# Fitting an antibody to a SnoaL-like domain

This site on a SnoaL-like domain-containing protein from Streptosporangiaceae posed a mixed chemical problem. A helix set a tryptophan among charged and polar side chains, while nearby loops and strands exposed backbone groups. An antibody Fv had to cover nonpolar surface while compensating polar groups for the water they lost.

Every structure and binding outcome here was predicted by computer, and none came from an assay.

Target sequence: MSDYWSIKRRLAEAINNHDLHRVLEAFSPDAVVVSPSGVAEGREQIAWLYEQTFKSFPDYHLTTWFEAVGCQAPMMVEWTATGTHLGPLLLPDGRELQATGRPITIRGTCASFVEDGRIKTHREYYDQLELYTQLGMCLTEAGRAAA

Starting Fv: VH: DVQLQESGPSLVKPSQTLSLTCSVTGDSVSRHKWSWIRKFPGNRLEYMGYVKNIGRLYYNPSLKSRISITRDTSKNQYYLDLNSVTTEDTATYYCANGKMAYWGQGTLVTVSA VL: DIVLTQSPATLSVTPGNSVSLSCRASQSVYKFLHWYQQKSHESPRLLIKFASELESGIPSRFSGSGSGTDFTLSINSVETEDFGMYFCQQSTELPTTFGGGTKLEIK

The predicted pose of the binder on its target:
């Protein structure tokens, strides 16, 4: 039985049920998640990552598209996530973007390494500009922001 | 073993900025998460915020416009700035690692005229 | 924010007896509840992580139990060095929050 696929499918189900406990059970106690929002080390920081996601997007839904065929580890997946921005969203500068009511659709990939039936390392790749522009933010040049 | 030590002034006047330094040994402030916590008179603990890898931040919304956390990786230090303090900011301030298993000894900061 | 309510506020005990301290969360924190000890003029010391896991170097007379909203820290055969403040902390969401504390004092 392949632990990689069963664990990844259980994680996707847990995420879509917003079941934080089951999300965290998919990870080893010392697991590391690397994402555009930084590195989350251990289940506590991973909890904050997912809880913040569920709070910001109470209808957050993950759809997986492609899984790497013939690949062992790490397992590669393409995904799409949808949601509506109905709660505070933590920004890179430590401040929060209050609910905008705007919908999002973002795309990404992830790679997971499984050890002893749990995810040890999980790497997420997605475009933060794609996310922030959908929420009504825009890119500005450094040094052009006046007062 | 990770060691943390707070330093800074013990007395700050109202409306000024409270500035504290946490010196870290046994680990690098460029990695992991590094937190500030304070304990008010009466034993109420409040989590203030963190800085983590690649400079990502969190600030407790209760402090959002007044708090700034920064770091200097060359000195292996990270910092707390709390603007526009009042007597209600009198507390013992602690720095701690991300797992909050290693804490500094704490520094009492009194805000009074 | 998740509110943690600790009871009792003060607990008087004769050394050698056993005690239990309570922490109740305003919503489920699953098993992401941690216990700290803080003695006078010292920094907090982590005792129990994840409701029931004893931190390295902590005496086995300390134990934790519970999940969801109701948690207990137990000290079997209290020793004189155990007197001080005890705090619970949740780590399911930011801001992480602490209980108001229980003072353990000599009877």
């Amino acid at each position: 039985m392949s632990d990689y696929w069963s664990i990844k499918r259980r994680l996707a189900e847990a995420i879509n049920n917003h079941d934080l406990h089951r999300v965290l059970e998919a990870f080893s106690p010392d697991a590391v998640v690397v994402s555009p929002s930084g590195v989350a080390e251990g289940r506590e920081q991973i909890a904050w990552l997912y809880e913040q996601t569920f709070k910001s997007f109470p209808d957050y839904h993950l759809t997986t598209w492609f899984e790497a065929v013939g690949c062992q580890a790490p397992m590669m997946v393409e995904w799409t996530a949808t949601g509506t921005h109905l709660g505070p969203l933590l920004l890179p500068d430590g401040r929060e973007l209050q609910a905008t009511g705007r919908p999002i659709t973002i795309r990404g990939t992830c790679a997971s390494f499984v050890e002893d039936g749990r995810i040890k390392t999980h790497r997420e790749y997605y475009d933060q500009l794609e996310l922030y522009t959908q929420l009504g933010m825009c890119l500005t040049e450094a040094g052009r922001a006046a007062a | 073993d990770v060691q943390l030590q707070e330093s800074g002034p013990s007395l700050v006047k109202p409306s000024q900025t409270l500035s504290l330094t946490c010196s870290v040994t046994g680990d690098s402030v460029s990695r992991h998460k590094w937190s500030w916590i304070r304990k008010f008179p009466g034993n109420r603990l409040e989590y203030m915020g963190y800085v983590k890898n690649i400079g990502r931040l969190y600030y407790n919304p209760s402090l959002k416009s007044r708090i700034s956390i920064t770091r200097d990786t060359s000195k292996n230090q990270y910092y707390l700035d709390l603007n526009s303090v009042t007597t209600e900011d009198t507390a013992t301030y602690y720095c701690a690692n991300g797992k909050m298993a290693y804490w500094g000894q704490g520094t009492l900061v009194t805000v009074s005229a | 924010d998740i509110v943690l309510t600790q009871s009792p506020a003060t607990l008087s005990v004769t050394p050698g007896n056993s005690v239990s301290l309570s922490c109740r969360a305003s919503q489920s924190v699953y098993k992401f509840l941690h216990w700290y000890q803080q003695k006078s003029h010292e920094s907090p010391r982590l005792l129990i992580k994840f409701a029931s896991e004893l931190e390295s170097g902590i005496p086995s007379r300390f134990s934790g139990s519970g999940s969801g909203t109701d948690f207990t820290l137990s000290i079997n055969s209290v020793e004189t060095e155990d007197f001080g403040m005890y705090f619970c902390q949740q780590s399911t969401e930011l801001p992480t929050t602490f209980g108001g504390g229980t003072k353990l004092e000599i009877k």

Residues are numbered sequentially along each chain. Each variant was made from, and compared with, the best design so far, called the template.

## Light-chain Y30->F + L94->Y

With Y30->F + L94->Y, the modelled interaction became far weaker. Light-chain Y30 had rested against target L20 and H21, and light-chain L94 against target W48. No reliable complex emerged to distinguish the lost hydroxyl's effect from the added ring's.

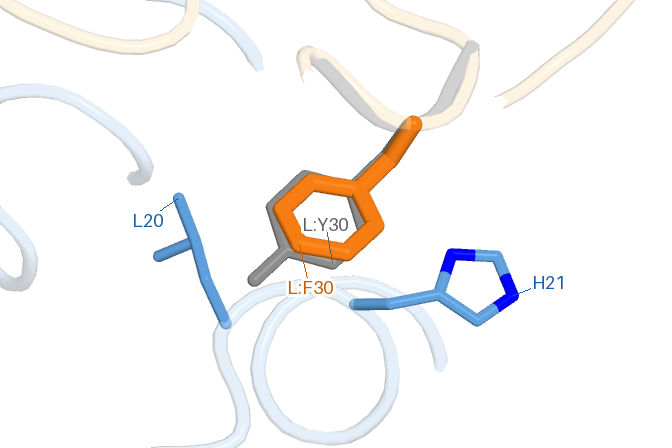
Light-chain Y30->F overlaid on the template pose, with the old side chain gray, the new orange, and target L20 and H21 blue. Only one of the repeated predictions is pictured each time, with dashes for its possible hydrogen bonds; the description keeps to bonds found in a majority of the models.

## Heavy-chain I54->R + light-chain S91->Q

The I54->R + S91->Q variant ranked far lower. Heavy-chain I54 had touched target G38, while light-chain S91 hydrogen-bonded to target E44 and, through its backbone, W48. Longer side chains may have crowded these contacts, but their placement was uncertain.

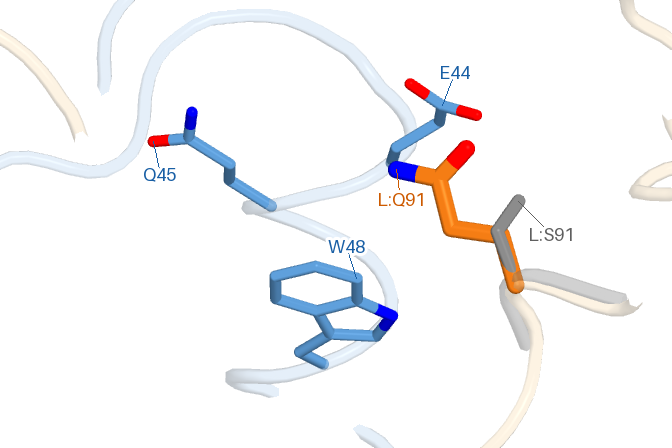
Light-chain S91->Q overlaid on the template pose near target E44, Q45 and W48.

## Light-chain Y30->L + E93->R

Y30->L + E93->R was expected to give a much weaker binder. Light-chain E93 had lain near like-charged target E51 but formed a salt bridge with target K55. Reversing its charge may have exchanged one repulsion for another, as position 30 lost its ring. No dependable geometry resulted.

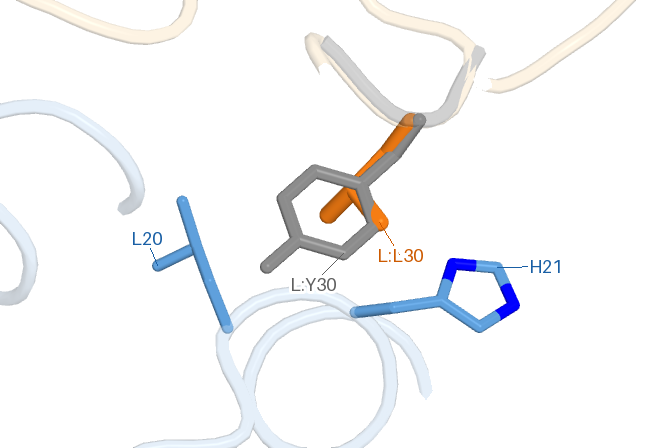
Light-chain Y30->L overlaid on the template pose beside target L20 and H21.

## Heavy-chain R56->N + Y59->N

R56->N + Y59->N greatly weakened the modelled interaction, leaving the docking uncertain. Heavy-chain R56 had hydrogen-bonded to target Q128 and the P36 backbone, while heavy-chain Y59 lay along target G94 and R95. Asparagine was probably too short to preserve these side-chain contacts.

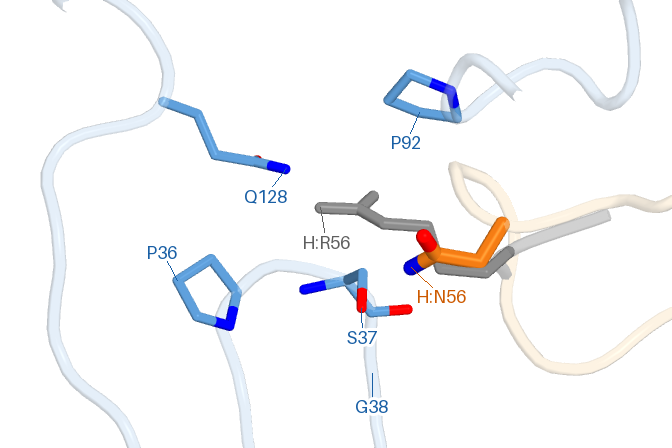
Heavy-chain R56->N overlaid on the template pose near target P36, P92 and Q128.

## Light-chain Y30->I

Alone, Y30->I ranked far lower and gave no trustworthy binding mode. Hydrophobicity was apparently insufficient beside target L20 and H21, where tyrosine's flat ring, its hydroxyl, or both may have mattered.

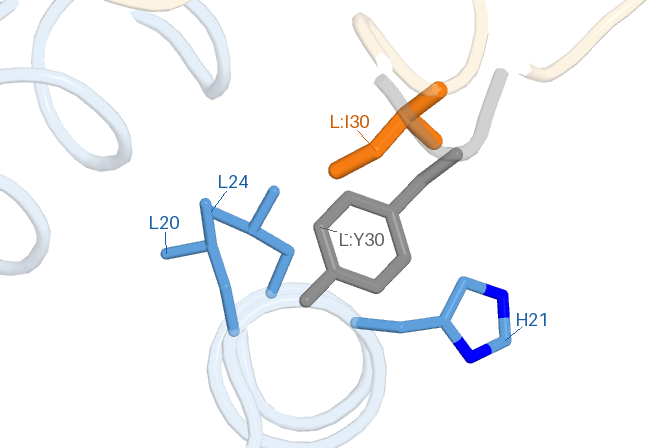
Light-chain Y30->I with target L20, H21 and L24.

## Heavy-chain N53->L + light-chain Y30->Q

A much weaker binder was predicted for N53->L + Y30->Q. Leucine's side chain could not reproduce the hydrogen bond from heavy-chain N53 to the target V39 backbone, and glutamine offered target L20 and H21 no ring. Either loss could explain the unresolved docking.

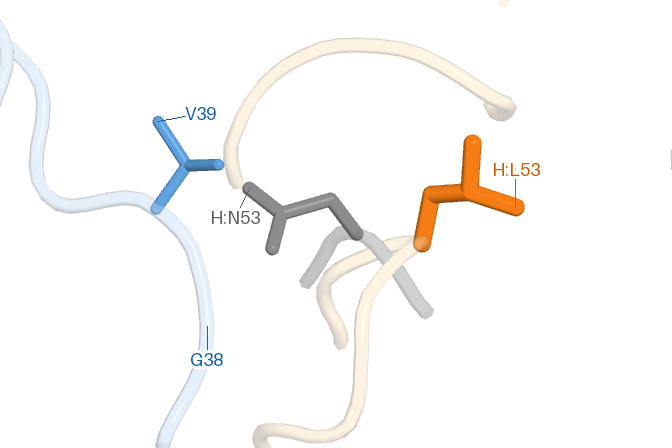
Heavy-chain N53->L overlaid on the template pose beside target G38 and V39.

## Heavy-chain L57->Y + light-chain L94->K

L57->Y + L94->K ranked far below the template. Heavy-chain L57 had met target P92 and D93, and light-chain L94 had covered target W48. Extra bulk or a partly buried charge may have interfered, though no firm structure showed which.

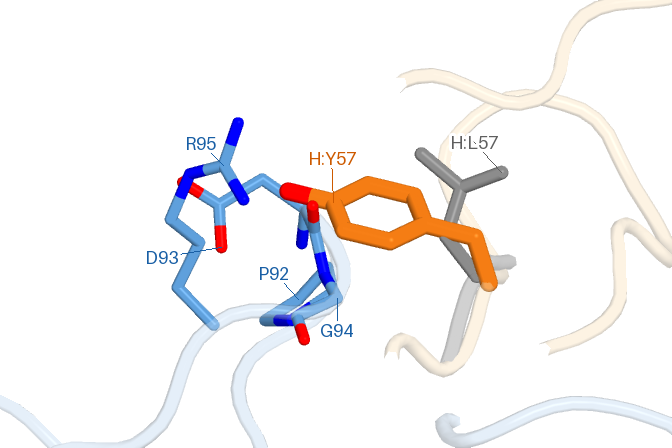
Heavy-chain L57->Y overlaid on the template pose along target P92 to R95.

## Heavy-chain N53->L + light-chain F50->Y

The modelled interaction grew much weaker with N53->L + F50->Y. The amide that bonded to target V39 was removed again, and the light-chain ring against target E44 gained a hydroxyl. Without a credible complex, the cause stayed open. The starting Fv remained the template.

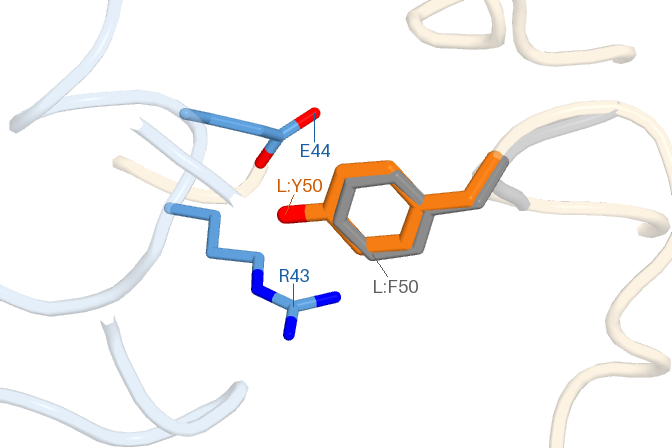
Light-chain F50->Y overlaid on the template pose near target R43 and E44.

## Heavy-chain K33->W + L57->I

K33->W + L57->I ranked higher and became the template. Like the lysine, heavy-chain W33 lay against target Q45 and W48, but it added hydrogen bonds to Q45 and the V39 backbone. An indole, combining broad surface with a donor, plausibly suited this mixed patch.

Heavy-chain I57 kept the backbone bond to target P92 and extended its packing to G94. Heavy-chain K52 gained a bond to the target S37 backbone, while heavy-chain Y59 lost its bond to target G94.

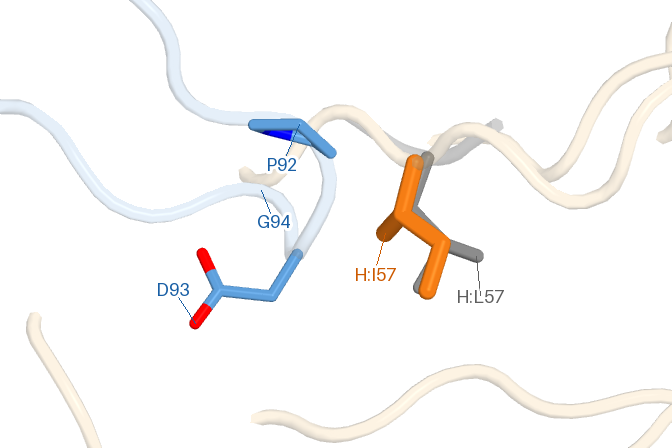
Heavy-chain L57->I with target P92, D93 and G94.

## Heavy-chain I57->L + G98->P

I57->L + G98->P strengthened the modelled interaction, and both mutations were carried forward. The restored leucine gave up packing against target G94, and heavy-chain Y59 recovered its backbone bond there. Neither residue at heavy-chain position 98 made lasting target contact. Proline may have stiffened its loop, but its contribution was not isolated.

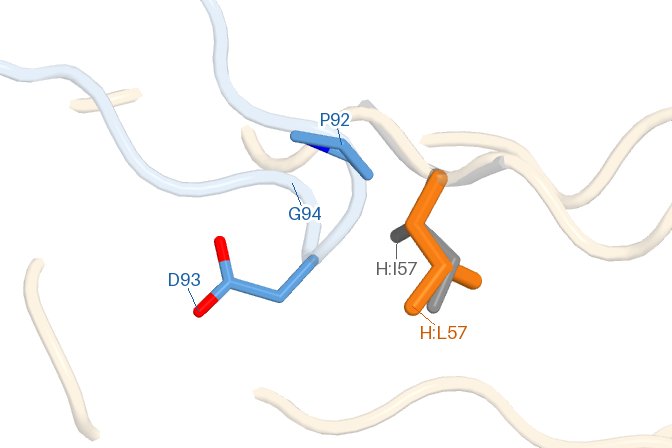
Heavy-chain I57->L with target P92, D93 and G94.

## Heavy-chain R56->L + light-chain T96->F

The R56->L + T96->F variant was expected to be a far weaker binder. Heavy-chain L56 still touched target P92 but lost arginine's bonds to P36 and Q128. Light-chain T96 had grazed target W48, whereas phenylalanine found no steady partner.

Heavy-chain W33, K52 and I54 also lost contacts along target S37 to V39, which light-chain gains at target E44 apparently could not offset.

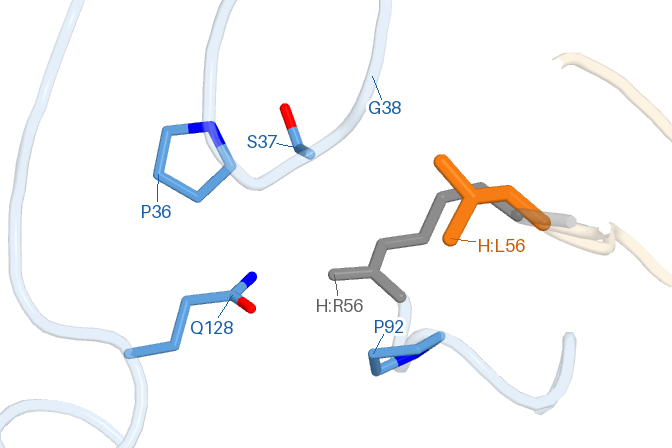
Heavy-chain R56->L with target P36, S37, P92 and Q128.

## Heavy-chain W33->Q + light-chain F32->H

W33->Q + F32->H ranked far lower, with no reliable placement. Light-chain F32 had nestled among target L24, R43 and E44, while heavy-chain W33 covered target Q45 and W48. Smaller, more polar replacements probably sacrificed packing.

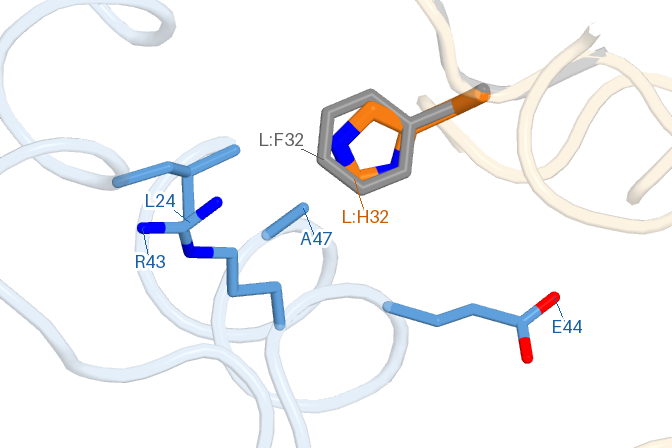
Light-chain F32->H overlaid on the template pose among target L24, R43, E44 and A47.

## Heavy-chain W33->K

The reversion W33->K made the modelled interaction far weaker and the docking uncertain. This isolated tryptophan's importance in the template, presumably through its contacts with target V39, Q45 and W48. Heavy-chain P98 did not compensate for their loss.

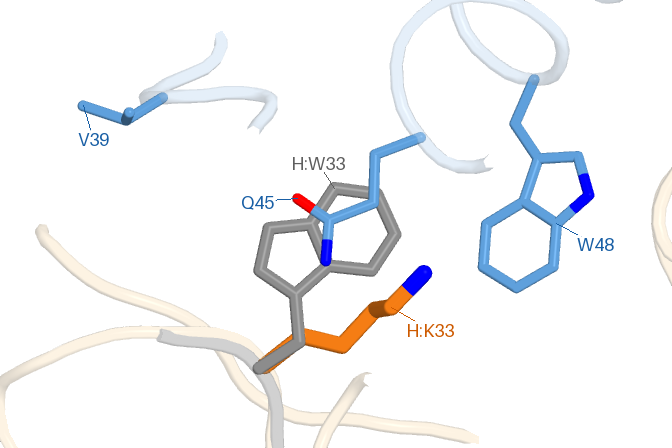
Heavy-chain W33->K overlaid on the template pose near target V39, Q45 and W48.

## Heavy-chain N53->W + light-chain L94->R

A weaker binder was expected from N53->W + L94->R. Light-chain R94 kept the packing against target W48 and added hydrogen bonds to its backbone and to Q52. Heavy-chain W53, however, lost the bond to target V39 and took over the G38 contact from heavy-chain I54. The new bonds may not have repaid that loss or the cost of desolvating arginine.

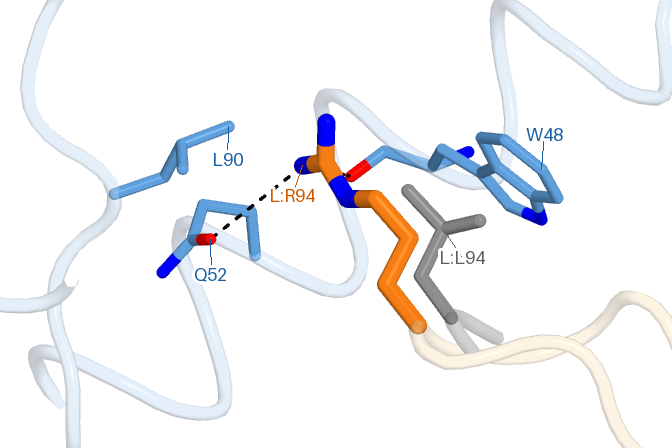
Light-chain L94->R with target W48, Q52 and L90.

## Heavy-chain R56->Q + Y59->E

R56->Q + Y59->E ranked much lower and yielded no convincing complex. Glutamine lacked arginine's charge and reach toward target P36 and Q128. Glutamate might have attracted target R95, but it removed the ring that had lain there.

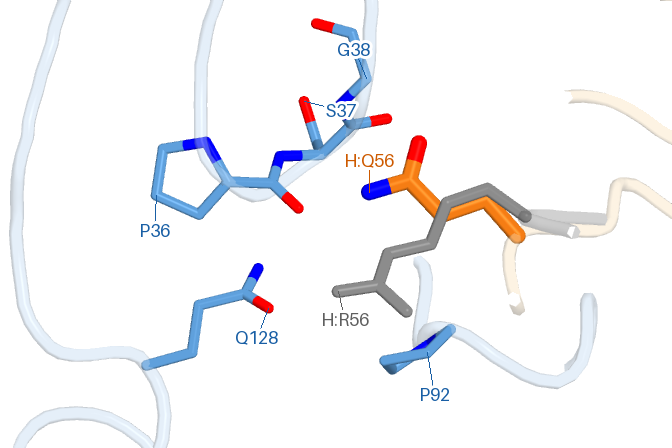
Heavy-chain R56->Q overlaid on the template pose near target P36, P92 and Q128.

## Heavy-chain Y50->M

With Y50->M, the modelled interaction became stronger, and the variant became the template. Tyrosine had only brushed target L90, whereas methionine settled against target W48, probably helped by its flexibility.

Heavy-chain W33 and I54 gained packing on target V39 and S37 respectively, and light-chain H34 bonded to target E44. Hydrogen bonds from heavy-chain W33 to target Q45 and heavy-chain K52 to target S37 disappeared, suggesting that neither was essential.

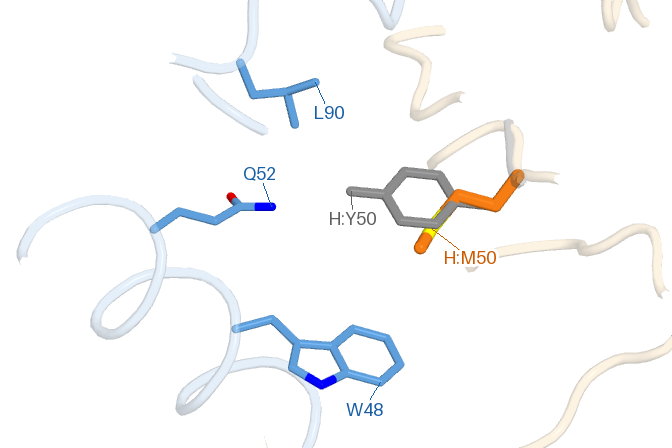
Heavy-chain Y50->M with target W48, Q52 and L90.

## Heavy-chain W33->F + R56->L

W33->F + R56->L ranked lower and was not kept. Heavy-chain F33 retained packing on target V39, Q45 and W48, but lost A40 and the V39 backbone bond. Heavy-chain L56 touched target S37 and P92 without bonding to Q128. Nonpolar contact seemingly could not replace the missing donors.

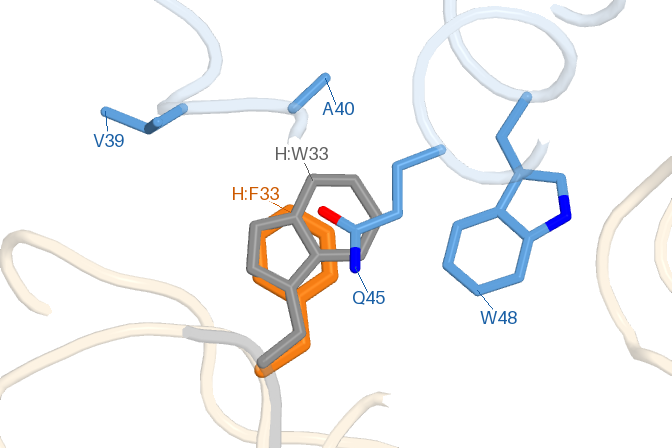
Heavy-chain W33->F with target V39, A40, Q45 and W48.

## The resulting Fv

The best design carried heavy-chain K33->W + Y50->M + G98->P with an unchanged light chain. It ranked far higher than the start, and its interface was confidently predicted.

Final Fv: VH: DVQLQESGPSLVKPSQTLSLTCSVTGDSVSRHWWSWIRKFPGNRLEYMGMVKNIGRLYYNPSLKSRISITRDTSKNQYYLDLNSVTTEDTATYYCANPKMAYWGQGTLVTVSA VL: DIVLTQSPATLSVTPGNSVSLSCRASQSVYKFLHWYQQKSHESPRLLIKFASELESGIPSRFSGSGSGTDFTLSINSVETEDFGMYFCQQSTELPTTFGGGTKLEIK

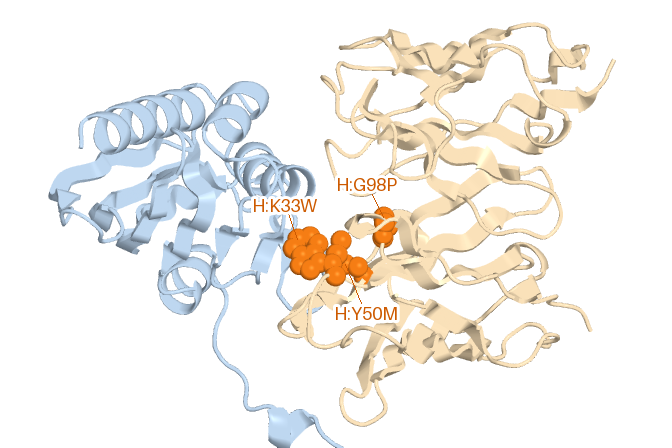
The final complex, with the target pale blue, the Fv pale orange and the mutated side chains as orange spheres.

## What the target asked of a binder

The predictions favored surrounding target W48 with heavy-chain W33, a broad ring that also bonded to the target V39 backbone, and with flexible, nonpolar heavy-chain M50 and light-chain L94. The favored heavy chain retained an amide at 53, a long donor at 56, and L57 and Y59 pairing backbones with target P92 and G94. The favored light chain held aromatic rings at 30, 32 and 50 against the target helices, with polar H34 and S91 bonding to target E44.

The clearest changes to avoid were isoleucine at light-chain 30 and lysine at heavy-chain 33. Shortening heavy-chain R56, making heavy-chain N53 hydrophobic and placing positive charge at light-chain 94 were also disfavored, although each was tested only alongside another mutation.